# Side-chain preferences of a nanobody against a DUF982 domain-containing protein

A tyrosine projects from a helix of a bacterial DUF982 domain-containing protein, offering an aromatic surface amid aliphatic and acidic side chains. The starting nanobody is modelled against this patch.

Target sequence: MLLNEIPWTIPLTVRLANGLTRTFTSVYEAVDFLENEWPLRKGERYERAVRTCRRALNRMTPAAVAREAFVSACLEAGMALVMTSPAPGPQGAENTTRSSATTRA

Starting nanobody sequence: EVQLVESGGRLVRTGGSLRLSCAASGSISSLYLMGWFRQAPGKEREVVALILLRSGFTWHADFVKGRFTISRDNAKNTVYLQMNSLKPEDTAVYYCAARDRYTGRDYWGQGTQVTVSS

A model of the two together, with the target as the first chain:
């Protein structure tokens, strides 16, 4: 509630390079991840995602546009999308989702 | 366990200035977002300003833009709200809040009363 000022209606779950999944519910979570935990640090789609998500934090671009830019960067970095329900649990971000998403998405 | 302690709220005159502080303590290394919220009597709580702790990116609500500034002290795990050009409409209890990056848990301070007299 506190930090969902720019929430995504449908959370995004990705499979990280280490095999664990991570769920993102807002542009703020995505920017924190892009700027501090991104594995590749470079790439045209990575740079576009940073700019686009920062524009969304400034209310200059819709949250949905930022979500798409973030998805594109994730795919560039080799992170697969994972199908998930829109009502994630708040208890630590770990999901029991048995996703069929693959890196060839 | 995270504890947030606000301070600095008091009575000030219209046009005055005030700085609020929020000190974070406990297991704070995984906090990624902090902010200030306010609630006037009979009204819903509303966001005033937000800051991303690692990048330093800030956002301010339109109704305080140009008058209030959120900032942080890198060394002391403290977030501030500098409030200038105060108006009676700014009278509220101001709350500090933070979110953990891994659990998504929100933490709230006890609130500090700001009263702006006409």
């Amino acid at each position: 509630m506190l930090l969902n000022e720019i929430p995504w209606t449908i959370p995004l779950t990705v499979r990280l390079a280490n095999g664990l999944t991570r769920t993102f519910t807002s542009v703020y979570e995505a920017v924190d991840f892009l700027e501090n935990e991104w594995p590749l640090r470079k790439g045209e789609r990575y740079e576009r995602a940073v700019r686009t998500c920062r524009r969304a934090l400034n209310r200059m671009t819709p949250a949905a546009v930022a979500r798409e830019a973030f998805v594109s960067a994730c795919l560039e970095a080799g992170m697969a999308l994972v199908m998930t329900s829109p009502a994630p649990g708040p208890q630590g971000a770990e999901n029991t989702t048995r996703s069929s998403a693959t890196t060839r998405a | 366990e995270v504890q947030l302690v606000e301070s600095g709220g008091r009575l000030v005159r219209t046009g005055g200035s005030l700085r609020l502080s929020c000190a974070a303590s406990g297991s704070i290394s995984s906090l990624y977002l902090m902010g200030w919220f306010r609630q006037a009597p009979g009204k819903e709580r509303e966001v005033v300003a937000l800051i991303l702790l690692r990048s330093g990116f800030t956002w301010h609500a339109d109704f305080v833009k140009g008058r209030f500034t959120i900032s942080r002290d890198n060394a002391k795990n403290t977030v501030y709200l500098q409030m200038n050009s105060l108006k009676p409409e700014d009278t509220a209890v101001y709350y500090c809040a933070a979110r953990d990056r891994y659990t998504g848990r929100d933490y709230w301070g006890q609130g500090t009363q700001v009263t702006v007299s006409s």

Numbering runs sequentially along each chain and follows no antibody scheme. The tyrosine is target Y28, and all mutations are in the binder. Structures and effects on binding alike are computed, so they are plausible estimates and not measurements.

## Design 1: F57I

Binder F57, in CDR2, rests against target R54, L57 and N58. Compared with the starting nanobody, F57I is predicted to reduce affinity and is set aside. No reliable binding pose emerges, possibly because branched isoleucine cannot cover the surface that the flat ring does.

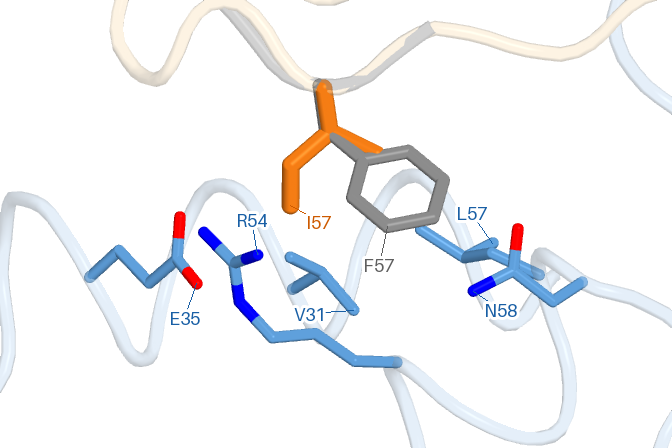
F57I laid onto the earlier pose, with the old side chain gray, the new one orange and target V31, E35, R54, L57 and N58 blue. Here and below, any dashes link polar atoms that lie close in one sampled model; the description keeps to bonds found in a majority of the models.

## Design 2: S55Y

Binder S55, in CDR2, hydrogen-bonds to target E35. After S55Y, predicted affinity is lower, and the starting nanobody remains the current lead. The variant cannot be placed with confidence; tyrosine may be too long to put its hydroxyl where serine does.

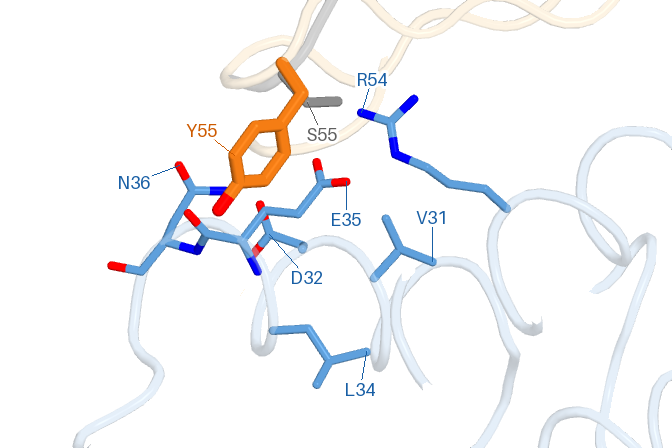
S55Y laid onto the earlier pose, near target D32, E35, N36 and R54.

## Design 3: D106V

Binder D106, in CDR3, hydrogen-bonds to the backbone of target L2. Mutant D106V shows enhanced binding in the model and becomes the current lead.

Valine only grazes target M1. Binder R99 exchanges its hydrogen bond to target N4 for packing and a salt bridge with target E5, which binder V47 no longer touches. The gain may be indirect, with removal of the acid freeing R99 to pair with the target.

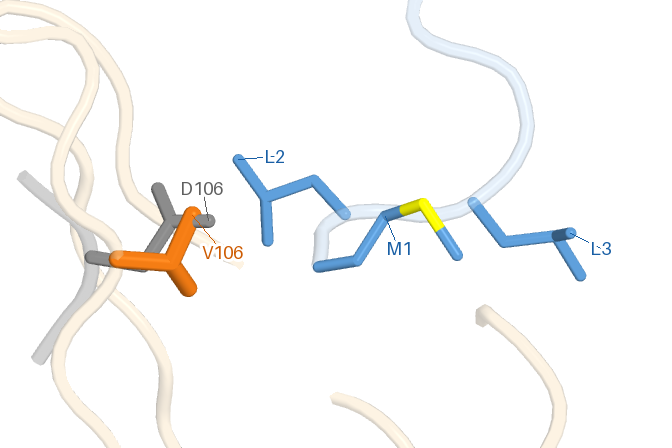
D106V beside target M1, L2 and L3.

## Design 4: L52F

Binder L52, in CDR2, lies against target Y28 and V31. The modelled interaction of the L52F variant loses much strength against the current lead, which stands. No dependable pose is found, suggesting that the larger ring lacks room among its present neighbours.

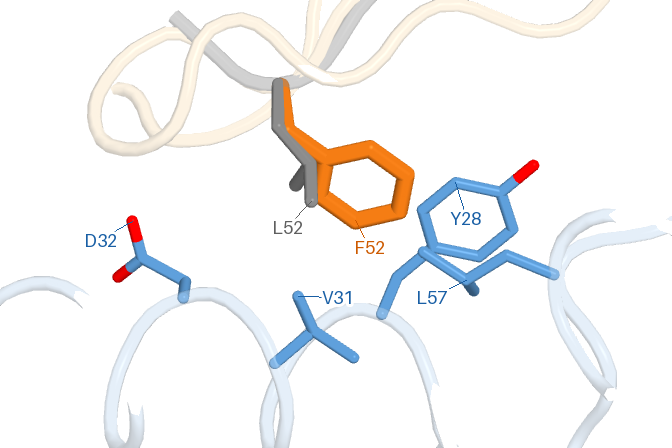
L52F laid onto the earlier pose, near target Y28, V31, D32 and L57.

## Design 5: Y32A and L52F

Binder Y32, in CDR1, contacts target Y28, E29 and D32, while binder L52 contacts target Y28 and V31. Computationally, the binder carrying Y32A and L52F binds far more favorably than the current lead, and both mutations are carried forward.

The pose shifts. A32 merely brushes target N36, while F52 spreads across target Y28, V31, D32 and E35. Binder F37 and L50 gain contact with target M1 and L3, respectively. Binder R54 loses its salt bridge to target D32, but its backbone now bonds to target E35. Only Y32A separates this design from design 4, so removing the tyrosine probably lets the phenylalanine settle against the helix. The effect of Y32A without L52F is unknown.

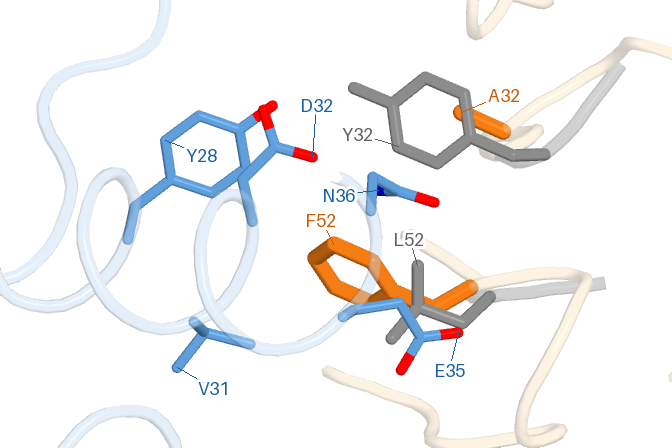
Y32A and L52F, with the old binder laid onto the new pose, near target Y28, V31, D32, E35 and N36.

## Design 6: W59K

Binder W59, in CDR2, now touches target E5, L57 and N58 and hydrogen-bonds to the L57 backbone. Relative to the current lead, W59K is predicted to reduce affinity sharply and is dropped.

Lysine keeps the L57 and N58 contacts but leaves E5 and brings a positive charge close to target R59. Repulsion is a likely cause, together with hydrogen bonds lost elsewhere to target E35 and N36.

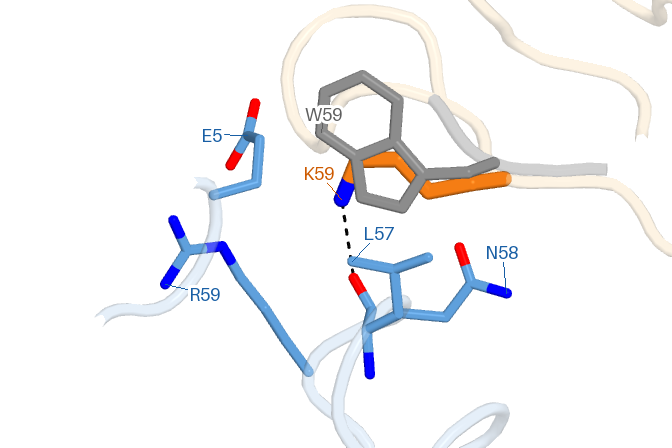
W59K among target E5, L57, N58 and R59.

## Design 7: F57T

In the current lead, binder F57 covers target V31, R54 and L57. After F57T, expected affinity is far lower, so phenylalanine stays. The pose is uncertain; small, partly polar threonine presumably leaves much of this patch uncovered.

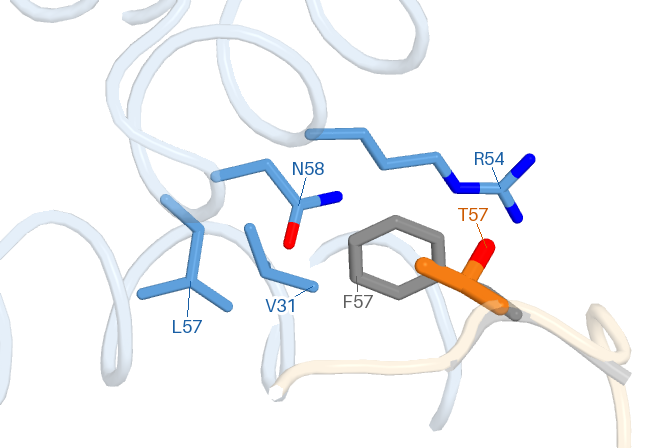
F57T laid onto the earlier pose, near target V31, R54, L57 and N58.

## Design 8: L33T and F52N

Binder L33, in CDR1, lightly touches target Y28 and D32, while binder F52 spans target Y28, V31, D32 and E35. The L33T and F52N double mutant shows greatly diminished binding in the prediction and is discarded.

No convincing complex results. Losing the aromatic ring is a plausible cause, but the effects of the two mutations cannot be separated.

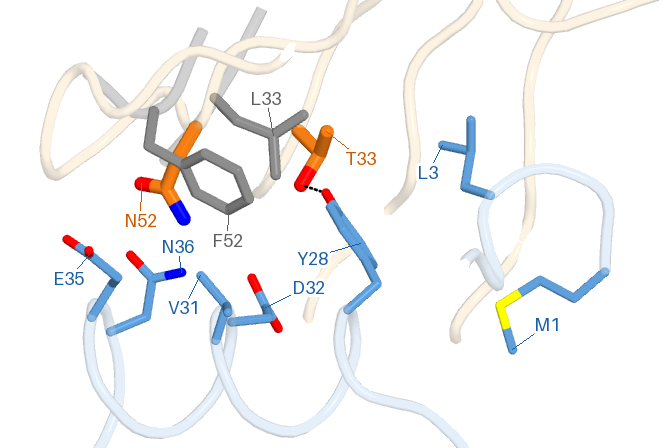
L33T and F52N near target L3, Y28, V31, D32 and E35.

## Design 9: L50F and V106L

Binder L50, in CDR2, sits against target L3 and Y28, and binder V106 against target M1. The modelled interaction of the variant with L50F and V106L keeps roughly the strength of the current lead, which is retained.

F50 additionally reaches target L57, and binder L33 settles onto target L3 and Y28. However, L106 only skims target M1, and binder W59 parts from target N58. These gains and losses may cancel.

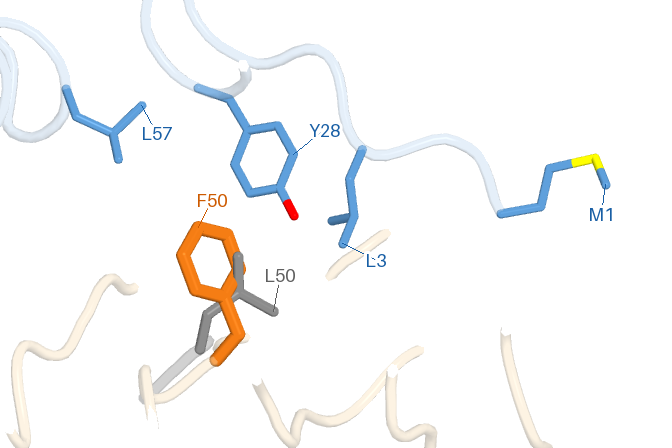
L50F near target M1, L3, Y28 and L57.

## Design 10: R101H

Binder R101, in CDR3, leans on target N36 and hydrogen-bonds to it. Computationally, the binder carrying R101H binds far less favorably than the current lead and is not kept.

Histidine bonds to the backbone of target N36 and touches N36 and E37, but binder R54 loses its hydrogen bonds to target E35 and its packing against target R41. The cost may therefore arise in CDR2, away from the mutation.

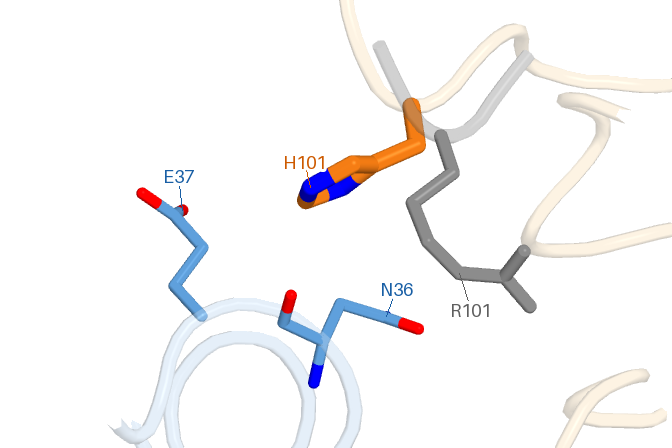
R101H beside target N36 and E37.

## Design 11: F57N

F57N puts an amide in place of the binder ring that meets target V31, R54 and L57. It is predicted to reduce affinity greatly compared with the current lead and is rejected. No pose is well supported, perhaps because asparagine is costly to strip of water and offers little nonpolar surface.

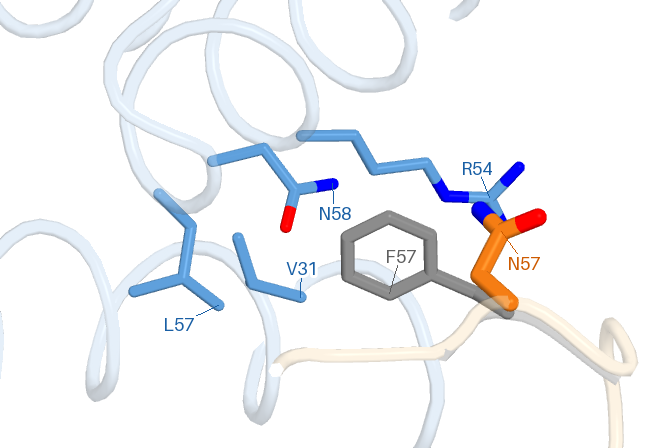
F57N laid onto the earlier pose, near target V31, R54, L57 and N58.

## Design 12: R99N

In the current lead, binder R99 of CDR3 forms a salt bridge with target D32. After R99N, computed affinity is much lower, and arginine is retained. The binder has no reliable placement; asparagine probably fails because it lacks the charge and reach for this pairing.

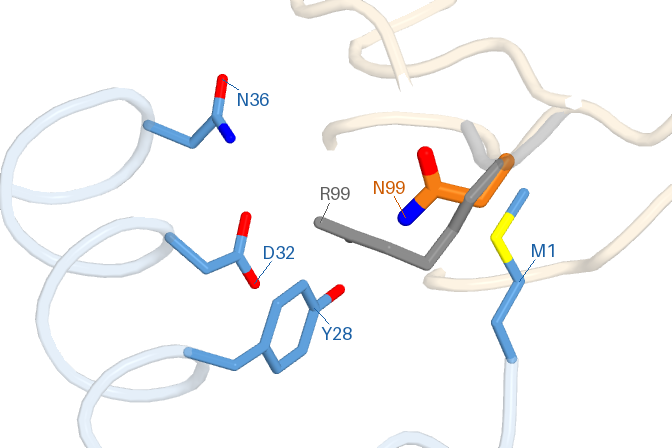
R99N laid onto the earlier pose, near target M1, Y28, D32 and N36.

## Design 13: F57I

F57I recurs, now in the shifted pose, where binder F57 contacts target V31, R54 and L57. The mutant shows strongly diminished predicted binding and does not replace the current lead.

Isoleucine still touches V31 and R54 but misses L57. Binder W59 loses its bond to the target L57 backbone, and binder F37 leaves target L3. New hydrogen bonds to target N58 and Y28 apparently cannot make up for the poorer packing.

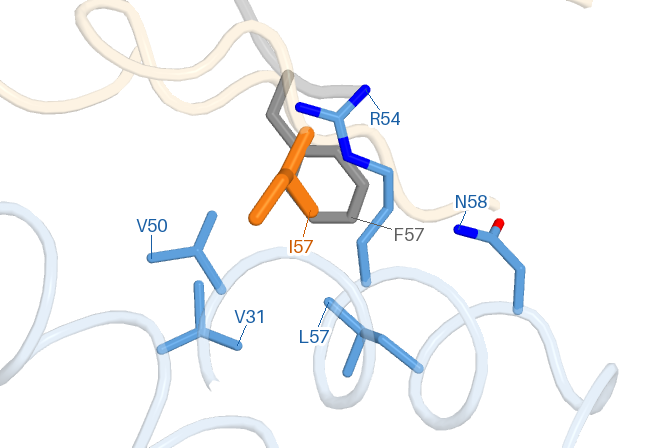
F57I among target V31, V50, R54, L57 and N58.

## Design 14: R99L

R99L substitutes a hydrophobic side chain for the binder arginine paired with target D32. The variant's predicted interaction is far weaker than that of the current lead, which stands. As with asparagine, no trustworthy pose appears, suggesting that nonpolar bulk cannot replace the salt bridge either.

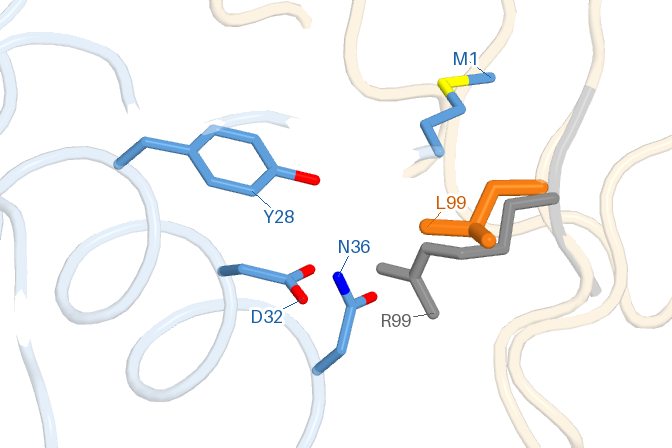
R99L laid onto the earlier pose, near target M1, Y28, D32 and N36.

## Design 15: R54L

Binder R54, in CDR2, makes backbone-mediated hydrogen bonds with target E35 and lies against target R41 despite their like charges. Computationally, the binder carrying R54L binds much less favorably than the current lead and is set aside.

Leucine scarcely reaches target E35 and N36. Binder S55 loses its backbone bond to E35, and binder R101 its bond to N36, although other binder residues gain contact with target L2. The polar network seems to be worth more than any relief from repulsion.

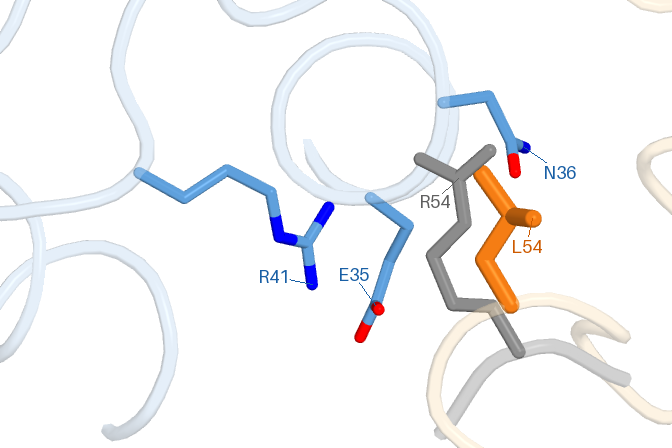
R54L near target E35, N36 and R41.

## Design 16: W59H

Binder W59 rests on target E5, L57 and N58 and bonds to the L57 backbone. Compared with the current lead, W59H is predicted to enhance affinity and is adopted.

Histidine preserves that backbone bond and the packing against E5 and L57, while adding hydrogen bonds to target E5 and N58. Binder V47 reaches target E5, binder F52 reaches target L57, and the binder T58 backbone bonds to target N58. A compact, largely neutral ring probably suits this polar edge because it makes hydrogen bonds without placing a charge like lysine's beside target R59.

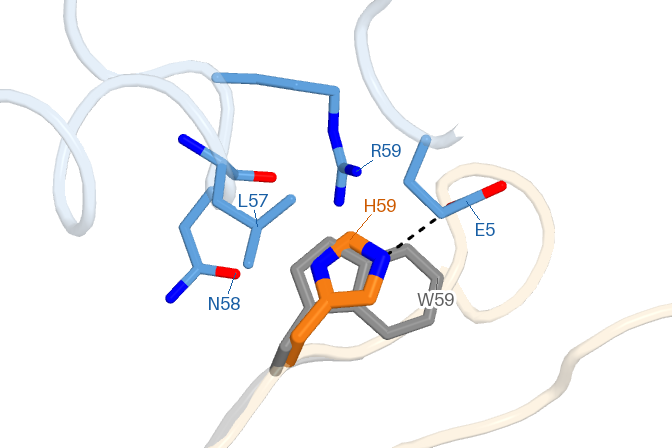
W59H among target E5, L57, N58 and R59.

## The final design and what the target favors

Design 16 is the best overall. It carries Y32A, L52F, W59H and D106V, has a confidently modelled interface, and is predicted to bind far more strongly than the starting nanobody.

Final sequence: EVQLVESGGRLVRTGGSLRLSCAASGSISSLALMGWFRQAPGKEREVVALIFLRSGFTHHADFVKGRFTISRDNAKNTVYLQMNSLKPEDTAVYYCAARDRYTGRVYWGQGTQVTVSS

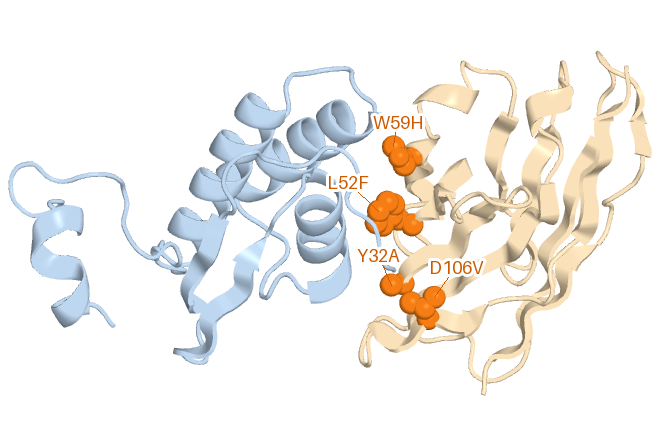
The whole final complex, with the target pale blue, the binder pale orange and side chains that differ from the start as orange spheres.

The predictions favor an aromatic core in CDR2, with binder F52 across target Y28, V31, D32, E35 and L57, and binder F57 against target V31 and R54. F52 is favored with alanine at binder position 32 and disfavored with tyrosine there. Nonpolar binder F37, V47, L50 and V106 cover target M1 and L3, and valine is preferred to aspartate at position 106.

Around this core, the predictions favor specific polar partners. Binder R99 pairs with target D32, binder R101 bonds to target N36, binder R54 and S55 hold target E35, and binder H59 links target E5, L57 and N58.

The models argue against shorter replacements for those three arginines, smaller nonaromatic residues at binder position 57, a bulky tyrosine at position 55, and a lysine beside target R59.